# Packing a three-helix minibinder onto an actinomycete iron-transport protein

The most distinctive residue at this site is a glutamate on a largely greasy helix of the target. It sits one turn along from an aspartate, so a binder lying here meets negative charge right beside nonpolar surface. The target is the iron complex transport system substrate-binding protein from Actinomycetes, and the sequence shown may be a single domain of it.

Target sequence: MGTGDKRTAAVLYPTVGGGVTYAYGSTSMAHPQLEAAGFTNVFAESKERVFEVTLEELLGRNPDVLILLYSDGDPKAVEQAVTSLPGTEKLKAVASGNVLPQLFNFTEPPSPLSVDGLEKIVTRFQAPA

Starting binder, 63 residues: DEDYDEEFKKASKKDPKEVEKFKKALEKKDKKAEKIKDPKLRRILRRAFRVGFKAFLKRYLLQ

In silico complex, binder last:
Amino acid sequence: MGTGDKRTAAVLYPTVGGGVTYAYGSTSMAHPQLEAAGFTNVFAESKERVFEVTLEELLGRNPDVLILLYSDGDPKAVEQAVTSLPGTEKLKAVASGNVLPQLFNFTEPPSPLSVDGLEKIVTRFQAPA
Amino acid sequence: DEDYDEEFKKASKKDPKEVEKFKKALEKKDKKAEKIKDPKLRRILRRAFRVGFKAFLKRYLLQ
């Protein structure tokens, strides 16, 4: 019984304290991971692997889901670094709580760890509660 | 449903060790997903792993 909803998503790397947020385009490993999880990457038309994104650009795309990459530290602090910025409360993903911090190595490097990252995304967003 | 044997063969020639590691990781996850009682979740995960494997091969070969 298929309502095949194809929600949108973005993979971001926020920079705590720096104010710069990076996004991932069609040549990144984040792109096929999002597609395999059943999402449309809102930055799929960008040919750059990784690039700076503004809040205005993100609001214009307004993804249903955000995956926030980080390399160290507390995943809650990474999520807070994004959700505490003025204006991010207008994002659907933030307002609905559809924000998942994920270790960088589970998504971007071309490695078998990306299977673990894919499982986490699907389990969080495609599983029954 | 597409045949990706050709992409698998090309990737395996370039880096058989890494491709084997990825294949084994996928097989382990697929076996775990087989035991999931909810048939919707089971189907979604098993499909995601298959699509993800094909996507990984394509991205790996483009490097």
């Amino acid at each position: 019984m298929g309502t095949g909803d194809k929600r949108t998503a973005a993979v971001l790397y926020p920079t705590v304290g720096g104010g710069v947020t990076y996004a991932y385009g069609s040549t990144s490993m984040a792109h096929p991971q999002l597609e395999a999880a059943g999402f449309t990457n809102v930055f799929a038309e960008s040919k750059e692997r990784v690039f700076e994104v503004t809040l205005e650009e993100l609001l214009g795309r307004n993804p249903d889901v955000l995956i926030l990459l980080y390399s160290d530290g507390d995943p809650k602090a990474v999520e807070q670094a994004v959700t505490s910025l003025p204006g991010t409360e207008k994002l659907k993903a933030v307002a609905s709580g559809n924000v998942l911090p994920q270790l960088f190595n589970f998504t971007e490097p071309p490695s078998p760890l990306s299977v673990d990252g894919l499982e986490k995304i699907v389990t969080r967003f495609q599983a029954p509660a | 449903d597409e045949d990706y044997d050709e992409e698998f063969k090309k990737a395996s020639k370039k880096d058989p060790k890494e491709v084997e590691k990825f294949k084994k990781a996928l097989e382990k996850k697929d076996k775990k997903a087989e035991k999931i009682k909810d048939p919707k979740l089971r189907r979604i995960l098993r499909r995601a792993f298959r699509v993800g494997f094909k996507a990984f091969l394509k991205r790996y070969l483009l490097q």

The structures and the outcomes below are all computed: they are plausible model predictions that nobody has tested at the bench.

## The site and the starting pose

That glutamate is E119 of the target, and the aspartate is D116. Their helix also presents V115, L118, V122 and Q126. A second target helix contributes M29, P32, Q33 and A36, and the loop residues S111 and P112 lie at one edge.

The binder covers this surface with its helices 2 and 3. In the starting pose, binder K29 forms salt bridges with target D116 and E119, and binder K32 forms another with E119. Binder F22 lies on P112 and V115, F49 on V115 and E119, and F56 on M29. Near the end of helix 3, binder R59 hydrogen-bonds to the backbone of target T27.

Each step below is compared with the reference, meaning the best design so far. The starting binder is the first reference.

## Both ends of helix 3

Step 1 combines L41F and A55G. Binder L41, near the start of helix 3, touches target A127, while binder A55, further along, rests on target P32. Together the mutations are predicted to be strongly advantageous, and the double mutant becomes the new reference. F41 now reaches V122, T123, Q126, A127 and P128 of the target. G55 has only a marginal contact with P32, and binder Y60 gains one with P110. The broad aromatic face of phenylalanine probably covers more nonpolar surface than leucine did, although A55G came along and its share is unknown.

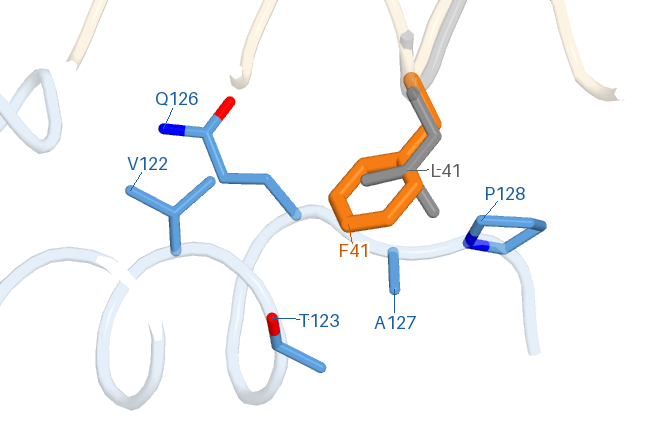
Close-up of L41F, with the old side chain in gray, the new one in orange and target residues V122, T123, Q126, A127 and P128 in blue. Throughout, dashed lines are the polar contacts of just the one model drawn; some don't hold up in repeat predictions, and the text doesn't count them.

## The groove between the two target helices

Step 2 combines L26V and G52L. Binder L26, on helix 2, packs against target V115. Binder G52, in the middle of helix 3, only skirts A36 and L118. The pair is expected to be a stronger binder than the reference, by a clear margin, and it is carried forward. V26 keeps its contact with V115, and L52 settles among M29, Q33, V115 and L118. Around them, binder F22 gains V115, A25 gains P112 and F49 gains L118, whereas F56 gives up P32, Q33 and S114. A likely reason is that leucine puts a nonpolar side chain where glycine had none, but L26V is not separated from it.

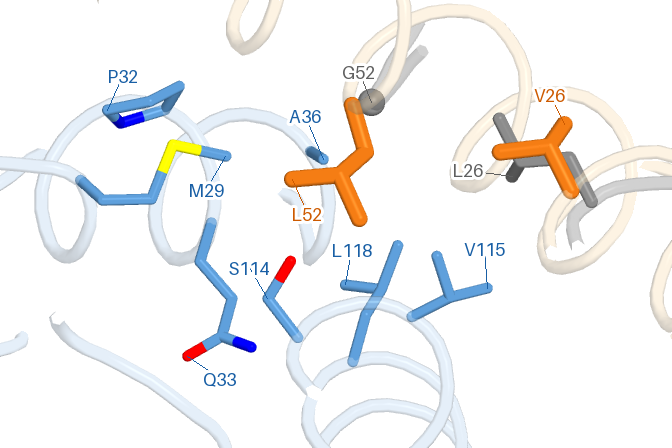
Close-up of G52L and L26V, with target residues M29, P32, Q33, A36, S114, V115 and L118.

Step 3 combines A48V and G55N, both on helix 3 of the binder. A48 sits on target L118, and G55 is at the margin of P32. This pair is predicted to impair binding severely, so the reference stays. The contacts alone would not suggest it: V48 touches A36, L118 and V122, N55 packs on P32 and hydrogen-bonds to its backbone, and R59 gains a hydrogen bond to the backbone of T27. Against that, F49 loses L118, and L52 trades M29 for A36. These shifts look too small to account for so large a drop, and the two mutations cannot be told apart.

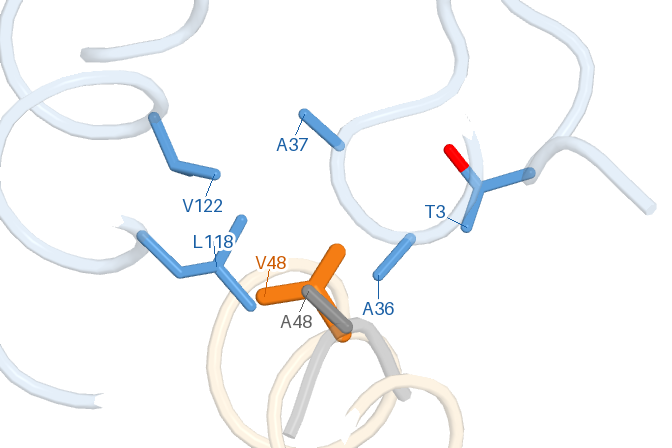
Close-up of A48V, with target residues T3, A36, A37, L118 and V122.

## The aromatic contacts of helices 2 and 3

Step 4 combines F22G and F41M. Binder F22 packs on M29, S111, P112 and V115 of the target, and binder F41 covers V122, T123, Q126, A127 and P128. Predicted affinity decreases sharply, and the reference is unchanged. The model does not settle on a reliable placement for this variant, so there are no new contacts to interpret. Glycine has no side chain to replace the phenylalanine ring, which may be part of the cause, but the share of F41M remains open.

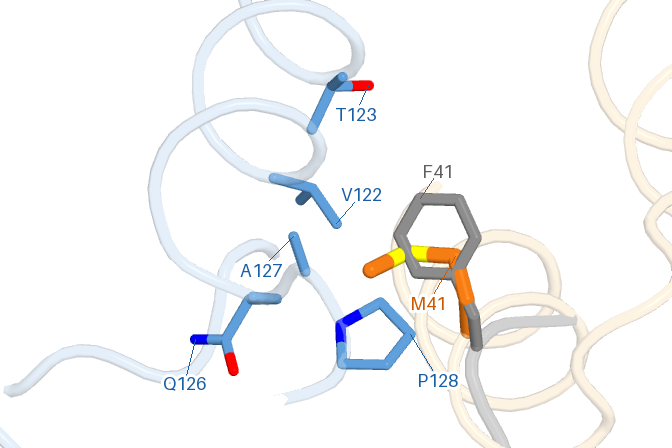
Close-up of F41M, with target residues V122, T123, Q126, A127 and P128.

Step 5 is F49W alone. Binder F49, on helix 3, packs on V115, L118 and E119 of the target. The mutation is predicted to be damaging, plainly though not drastically, and it is not kept. W49 still touches L118 and E119 but no longer V115, and neighbouring V26 also lets go of V115. L52 gains S114, while R59 gains packing on M29 and a hydrogen bond to the backbone of T27. The larger tryptophan perhaps fits less well beside V115, and the contacts gained elsewhere do not make up for it.

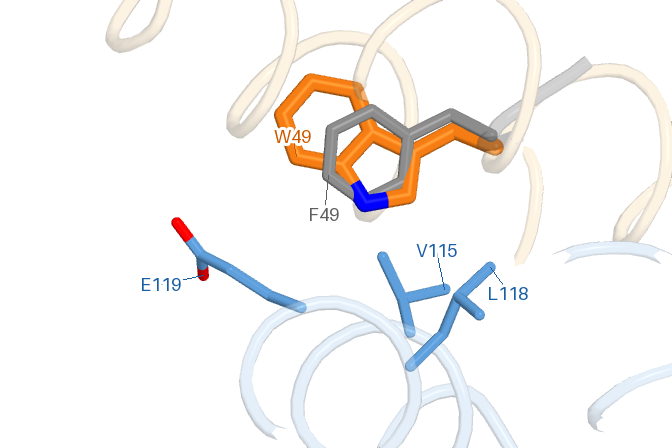
Close-up of F49W, with target residues V115, L118 and E119.

## The middle of helix 3 and its tail

Step 6 combines L52P and Y60N. Binder L52 packs on M29, Q33, V115 and L118 of the target, and binder Y60 has no lasting contact with it. The double mutant is predicted to destabilize the complex badly, and the reference stands. Again the model offers no trustworthy pose. Proline fits poorly within a helix, so L52P is the likelier culprit, though Y60N was not tested apart from it.

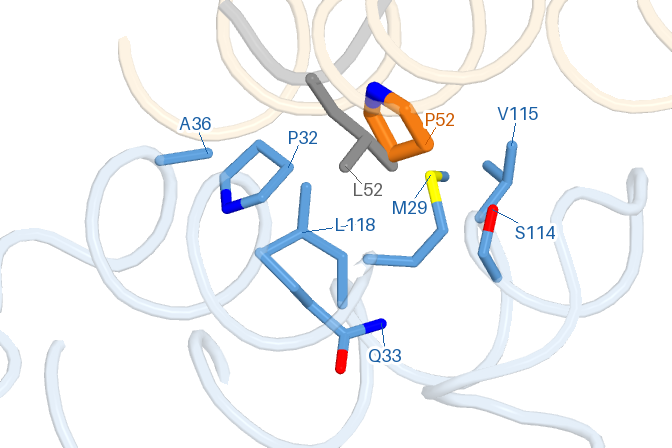
Close-up of L52P, with target residues M29, P32, Q33, A36, S114, V115 and L118.

Step 7 combines K21R and Y60H. Binder K21, on helix 2, lies at the fringe of target P112, and Y60 still has no steady partner. The pair is predicted to be tolerated, with binding about the same, and the reference is kept. R21 stays at the edge of P112 and H60 remains without a partner, while R59 gains M29 and a hydrogen bond to the backbone of T27. Arginine preserves the positive charge of lysine, and neither position has much contact to lose.

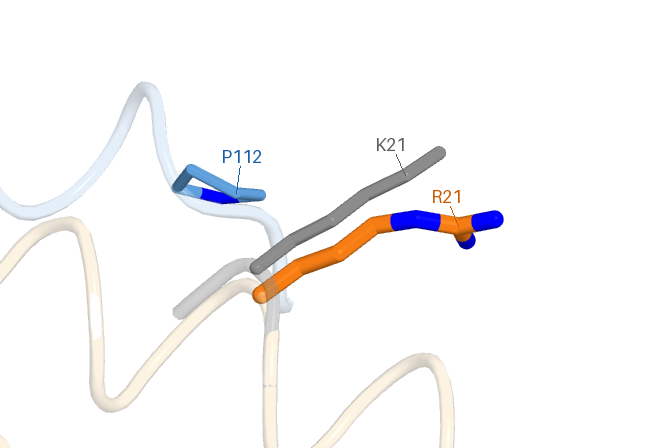
Close-up of K21R, with target residue P112.

## The corner around M29 and P112

Step 8 combines F22I and F56D. In the reference, binder F22 packs on M29, S111, P112 and V115, and binder F56, on helix 3, packs on M29 and P110. The outcome is a weaker binder, by a clear margin, and the mutations are dropped. I22 holds on to S111 and P112 but loses M29 and V115. D56 keeps M29 and adds a hydrogen bond to S114, yet loses P110. Nearby, F49 gives up L118 and L52 gives up M29, while R59 picks up M29 and the T27 backbone. Replacing two aromatic rings with a smaller side chain and a charged one probably weakens the nonpolar packing here.

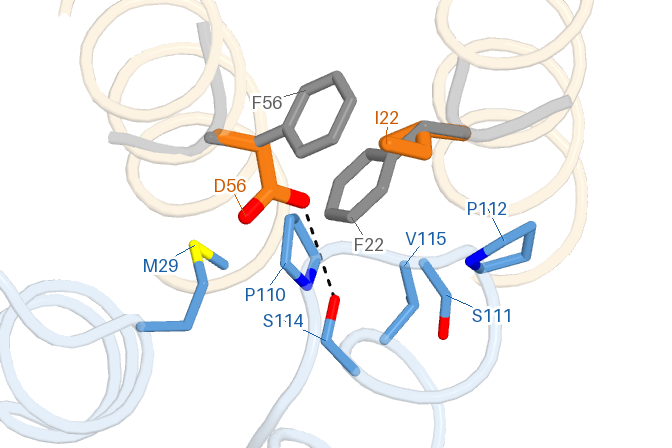
Close-up of F22I and F56D, with target residues M29, P110, S111, P112, S114 and V115.

Step 9 combines F22E and F56L at the same two binder positions, with the same starting contacts. Predicted affinity falls steeply, and the reference holds. No dependable pose emerges. A negative charge in place of F22 is a poor match for nonpolar M29, P112 and V115, which may explain much of the loss, but the effect of F56L cannot be read separately.

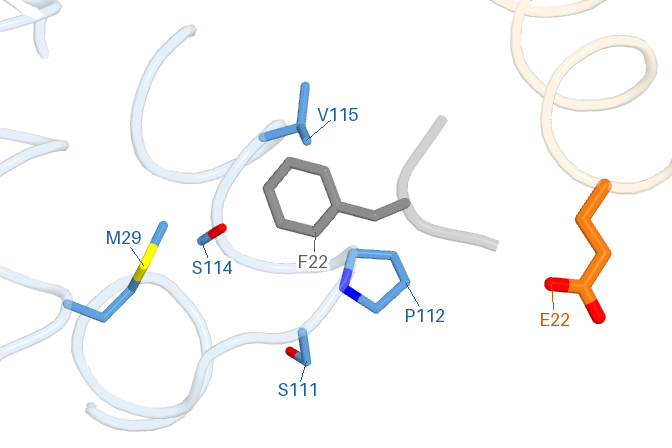
F22E laid onto the earlier design's pose, with target residues M29, S111, P112, S114 and V115.

Step 10 is R59H alone. Binder R59, near the end of helix 3, hydrogen-bonds to the backbone of target S26 and packs on P32. The mutation is predicted to improve binding clearly, and it enters the reference. H59 hydrogen-bonds instead to the backbone of T27 and packs on S28, M29 and P110. The compact, flat ring of histidine may suit this corner better than a long, charged arginine. The T27 hydrogen bond is unlikely to be the whole story, since R59 also formed it in several variants that did not improve.

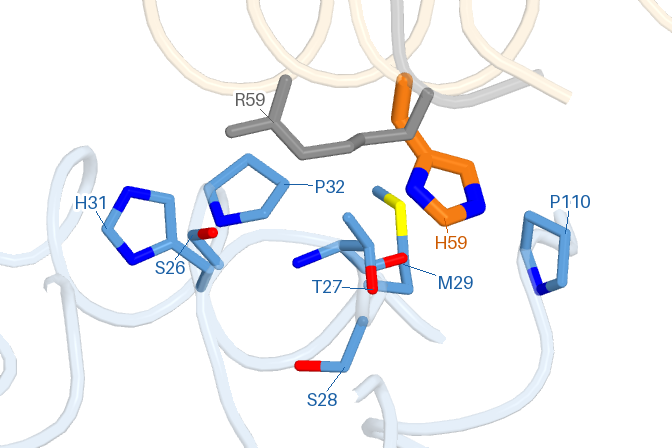
Close-up of R59H, with target residues S26, T27, S28, M29, H31, P32 and P110.

## The rim of helix 2 and the outlying positions

Step 11 is E18Q. Binder E18, on helix 2, touched target P112 in the starting pose but has no steady contact in the current reference. The change is predicted to be neutral, and the reference stays as it was. Q18 does form a hydrogen bond to the backbone of P110, but a polar contact at the rim probably adds little.

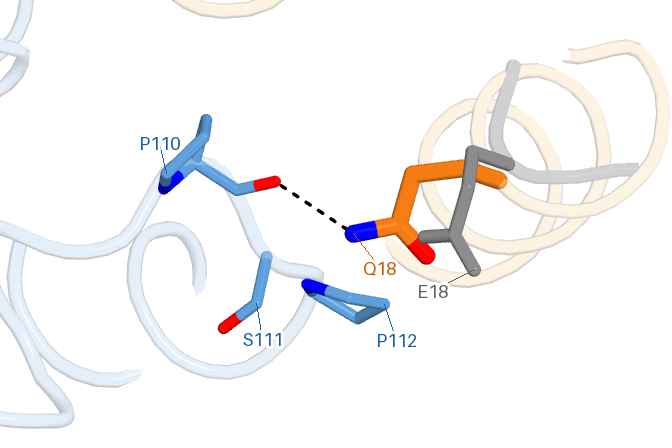
Close-up of E18Q, with target residues P110, S111 and P112.

Step 12 is L62A, near the end of the binder's helix 3, where L62 has no lasting contact with the target. Binding is expected to stay about the same, and the mutation is not carried forward. A62 makes no contact either, which fits the flat result.

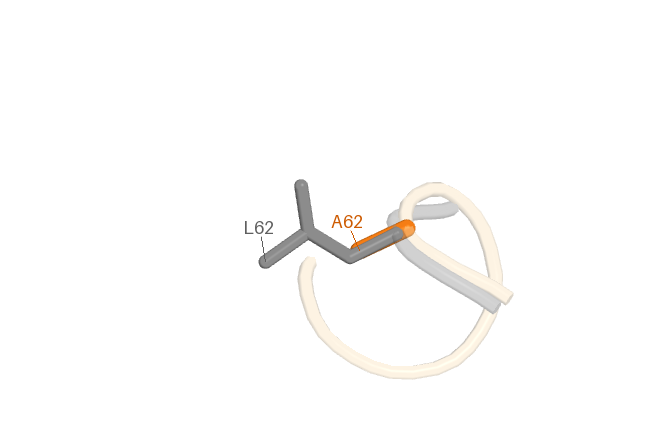
Close-up of L62A, with no target residue close enough to be drawn.

Step 13 combines K32R and I36V. Binder K32, on helix 2, is now only at the edge of target E119, and I36, in the following loop, touches nothing steadily. The pair is predicted to be tolerated without noticeable change, and the reference remains. Neither R32 nor V36 has a lasting contact. Both swaps are conservative, in charge and in polarity respectively.

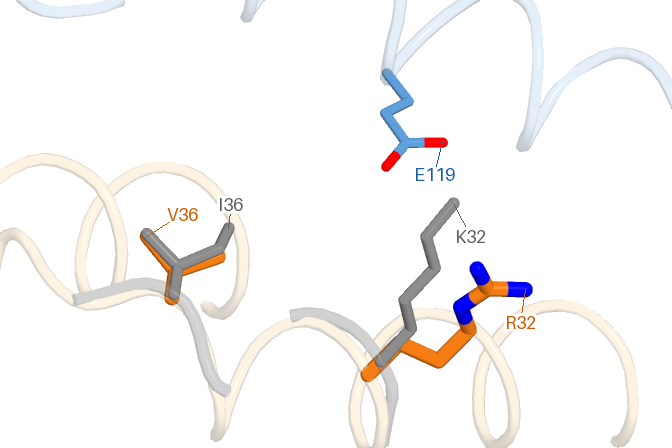
Close-up of K32R and I36V, with target residue E119.

Step 14 is K32R by itself, again starting from a marginal contact with E119. Predicted affinity barely moves, and the reference is retained. R32 has no steady contact, so the positive charge seems to contribute little from this position.

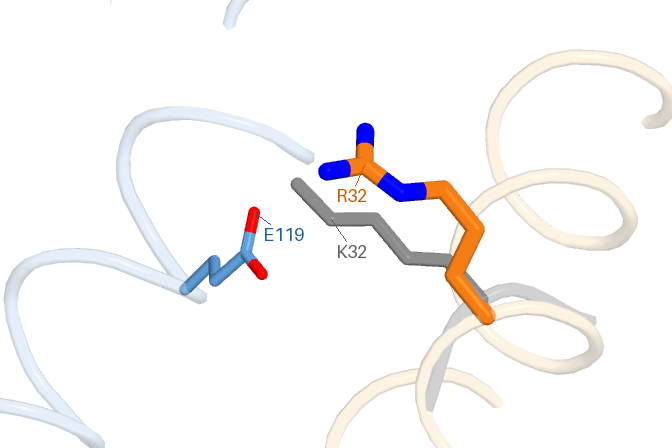
Close-up of K32R, with target residue E119.

Step 15 combines K21A and K32R. Binder K21 is at the fringe of P112, and K32 at that of E119. This too is predicted to be tolerated, and nothing is carried forward. A21 still just reaches P112, while R32 has no steady partner. Losing the charge at position 21 appears to matter little, as expected for a side chain with so slight a contact.

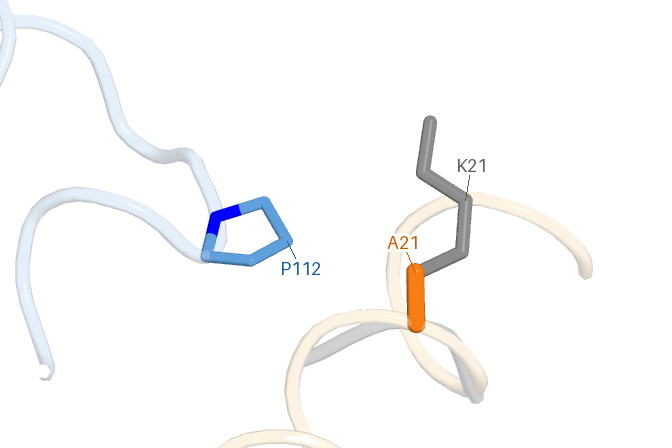
Close-up of K21A, with target residue P112.

Step 16 is I36V by itself, in the loop after helix 2, where I36 has no steady target contact. Binding is predicted to be essentially unchanged, and the reference stays. V36 has no contact either, and the two side chains are similar in character.

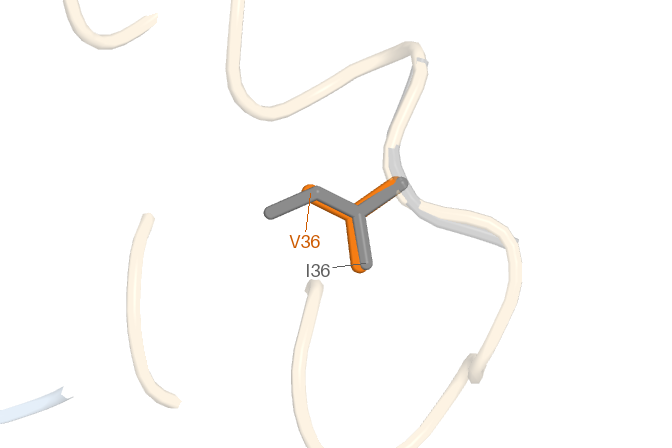
Close-up of I36V, with no target residue close enough to be drawn.

## The assembled interface

The best design overall is the reference set at step 10. It carries L26V, L41F, G52L, A55G and R59H, and is expected to be a much stronger binder than the starting design.

Best design: DEDYDEEFKKASKKDPKEVEKFKKAVEKKDKKAEKIKDPKFRRILRRAFRVLFKGFLKHYLLQ

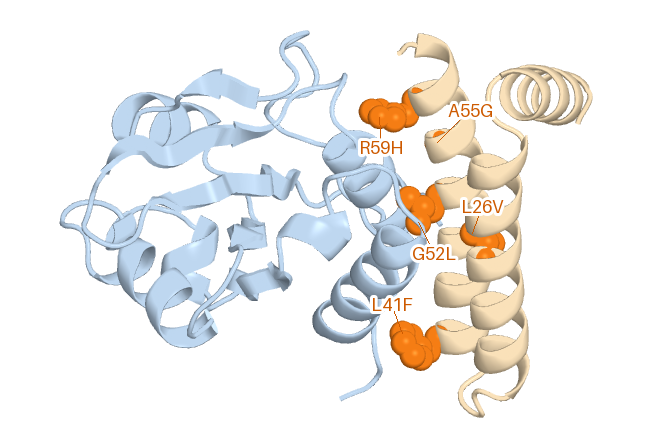
The whole final complex, with the target in pale blue, the binder in pale orange and the side chains that differ from the start as orange spheres.

## What this target wants from a binder

The predictions favor a broad nonpolar face on helices 2 and 3 of the binder, with positive charge beside it. Position 22 should be aromatic, set against target M29, P112 and V115: glycine, isoleucine and glutamate all came out worse there, though always alongside a second mutation. Phenylalanine at 41 suits the surface from V122 to P128, with the caveat that it was never tested alone. Phenylalanine at 49 is better supported, because tryptophan was damaging by itself.

Position 52 favors leucine between the two target helices, and proline there is best avoided. Phenylalanine at 56 looks worth keeping against M29 and P110, although both of its replacements were paired with changes at 22. Histidine at 59 is the clearest single gain, next to S28, M29 and P110. Glycine at 55 belongs to a favorable pair, while A48V with G55N is a combination to avoid for reasons the contacts leave unclear.

For charge, binder K29 keeps its salt bridges with D116 and E119 in the best design. It was never varied, so retaining it is a sensible inference rather than a tested lesson. Positions 18, 21, 32, 36 and 62 tolerate the changes tried and offer room for adjusting other properties, but little predicted gain in binding.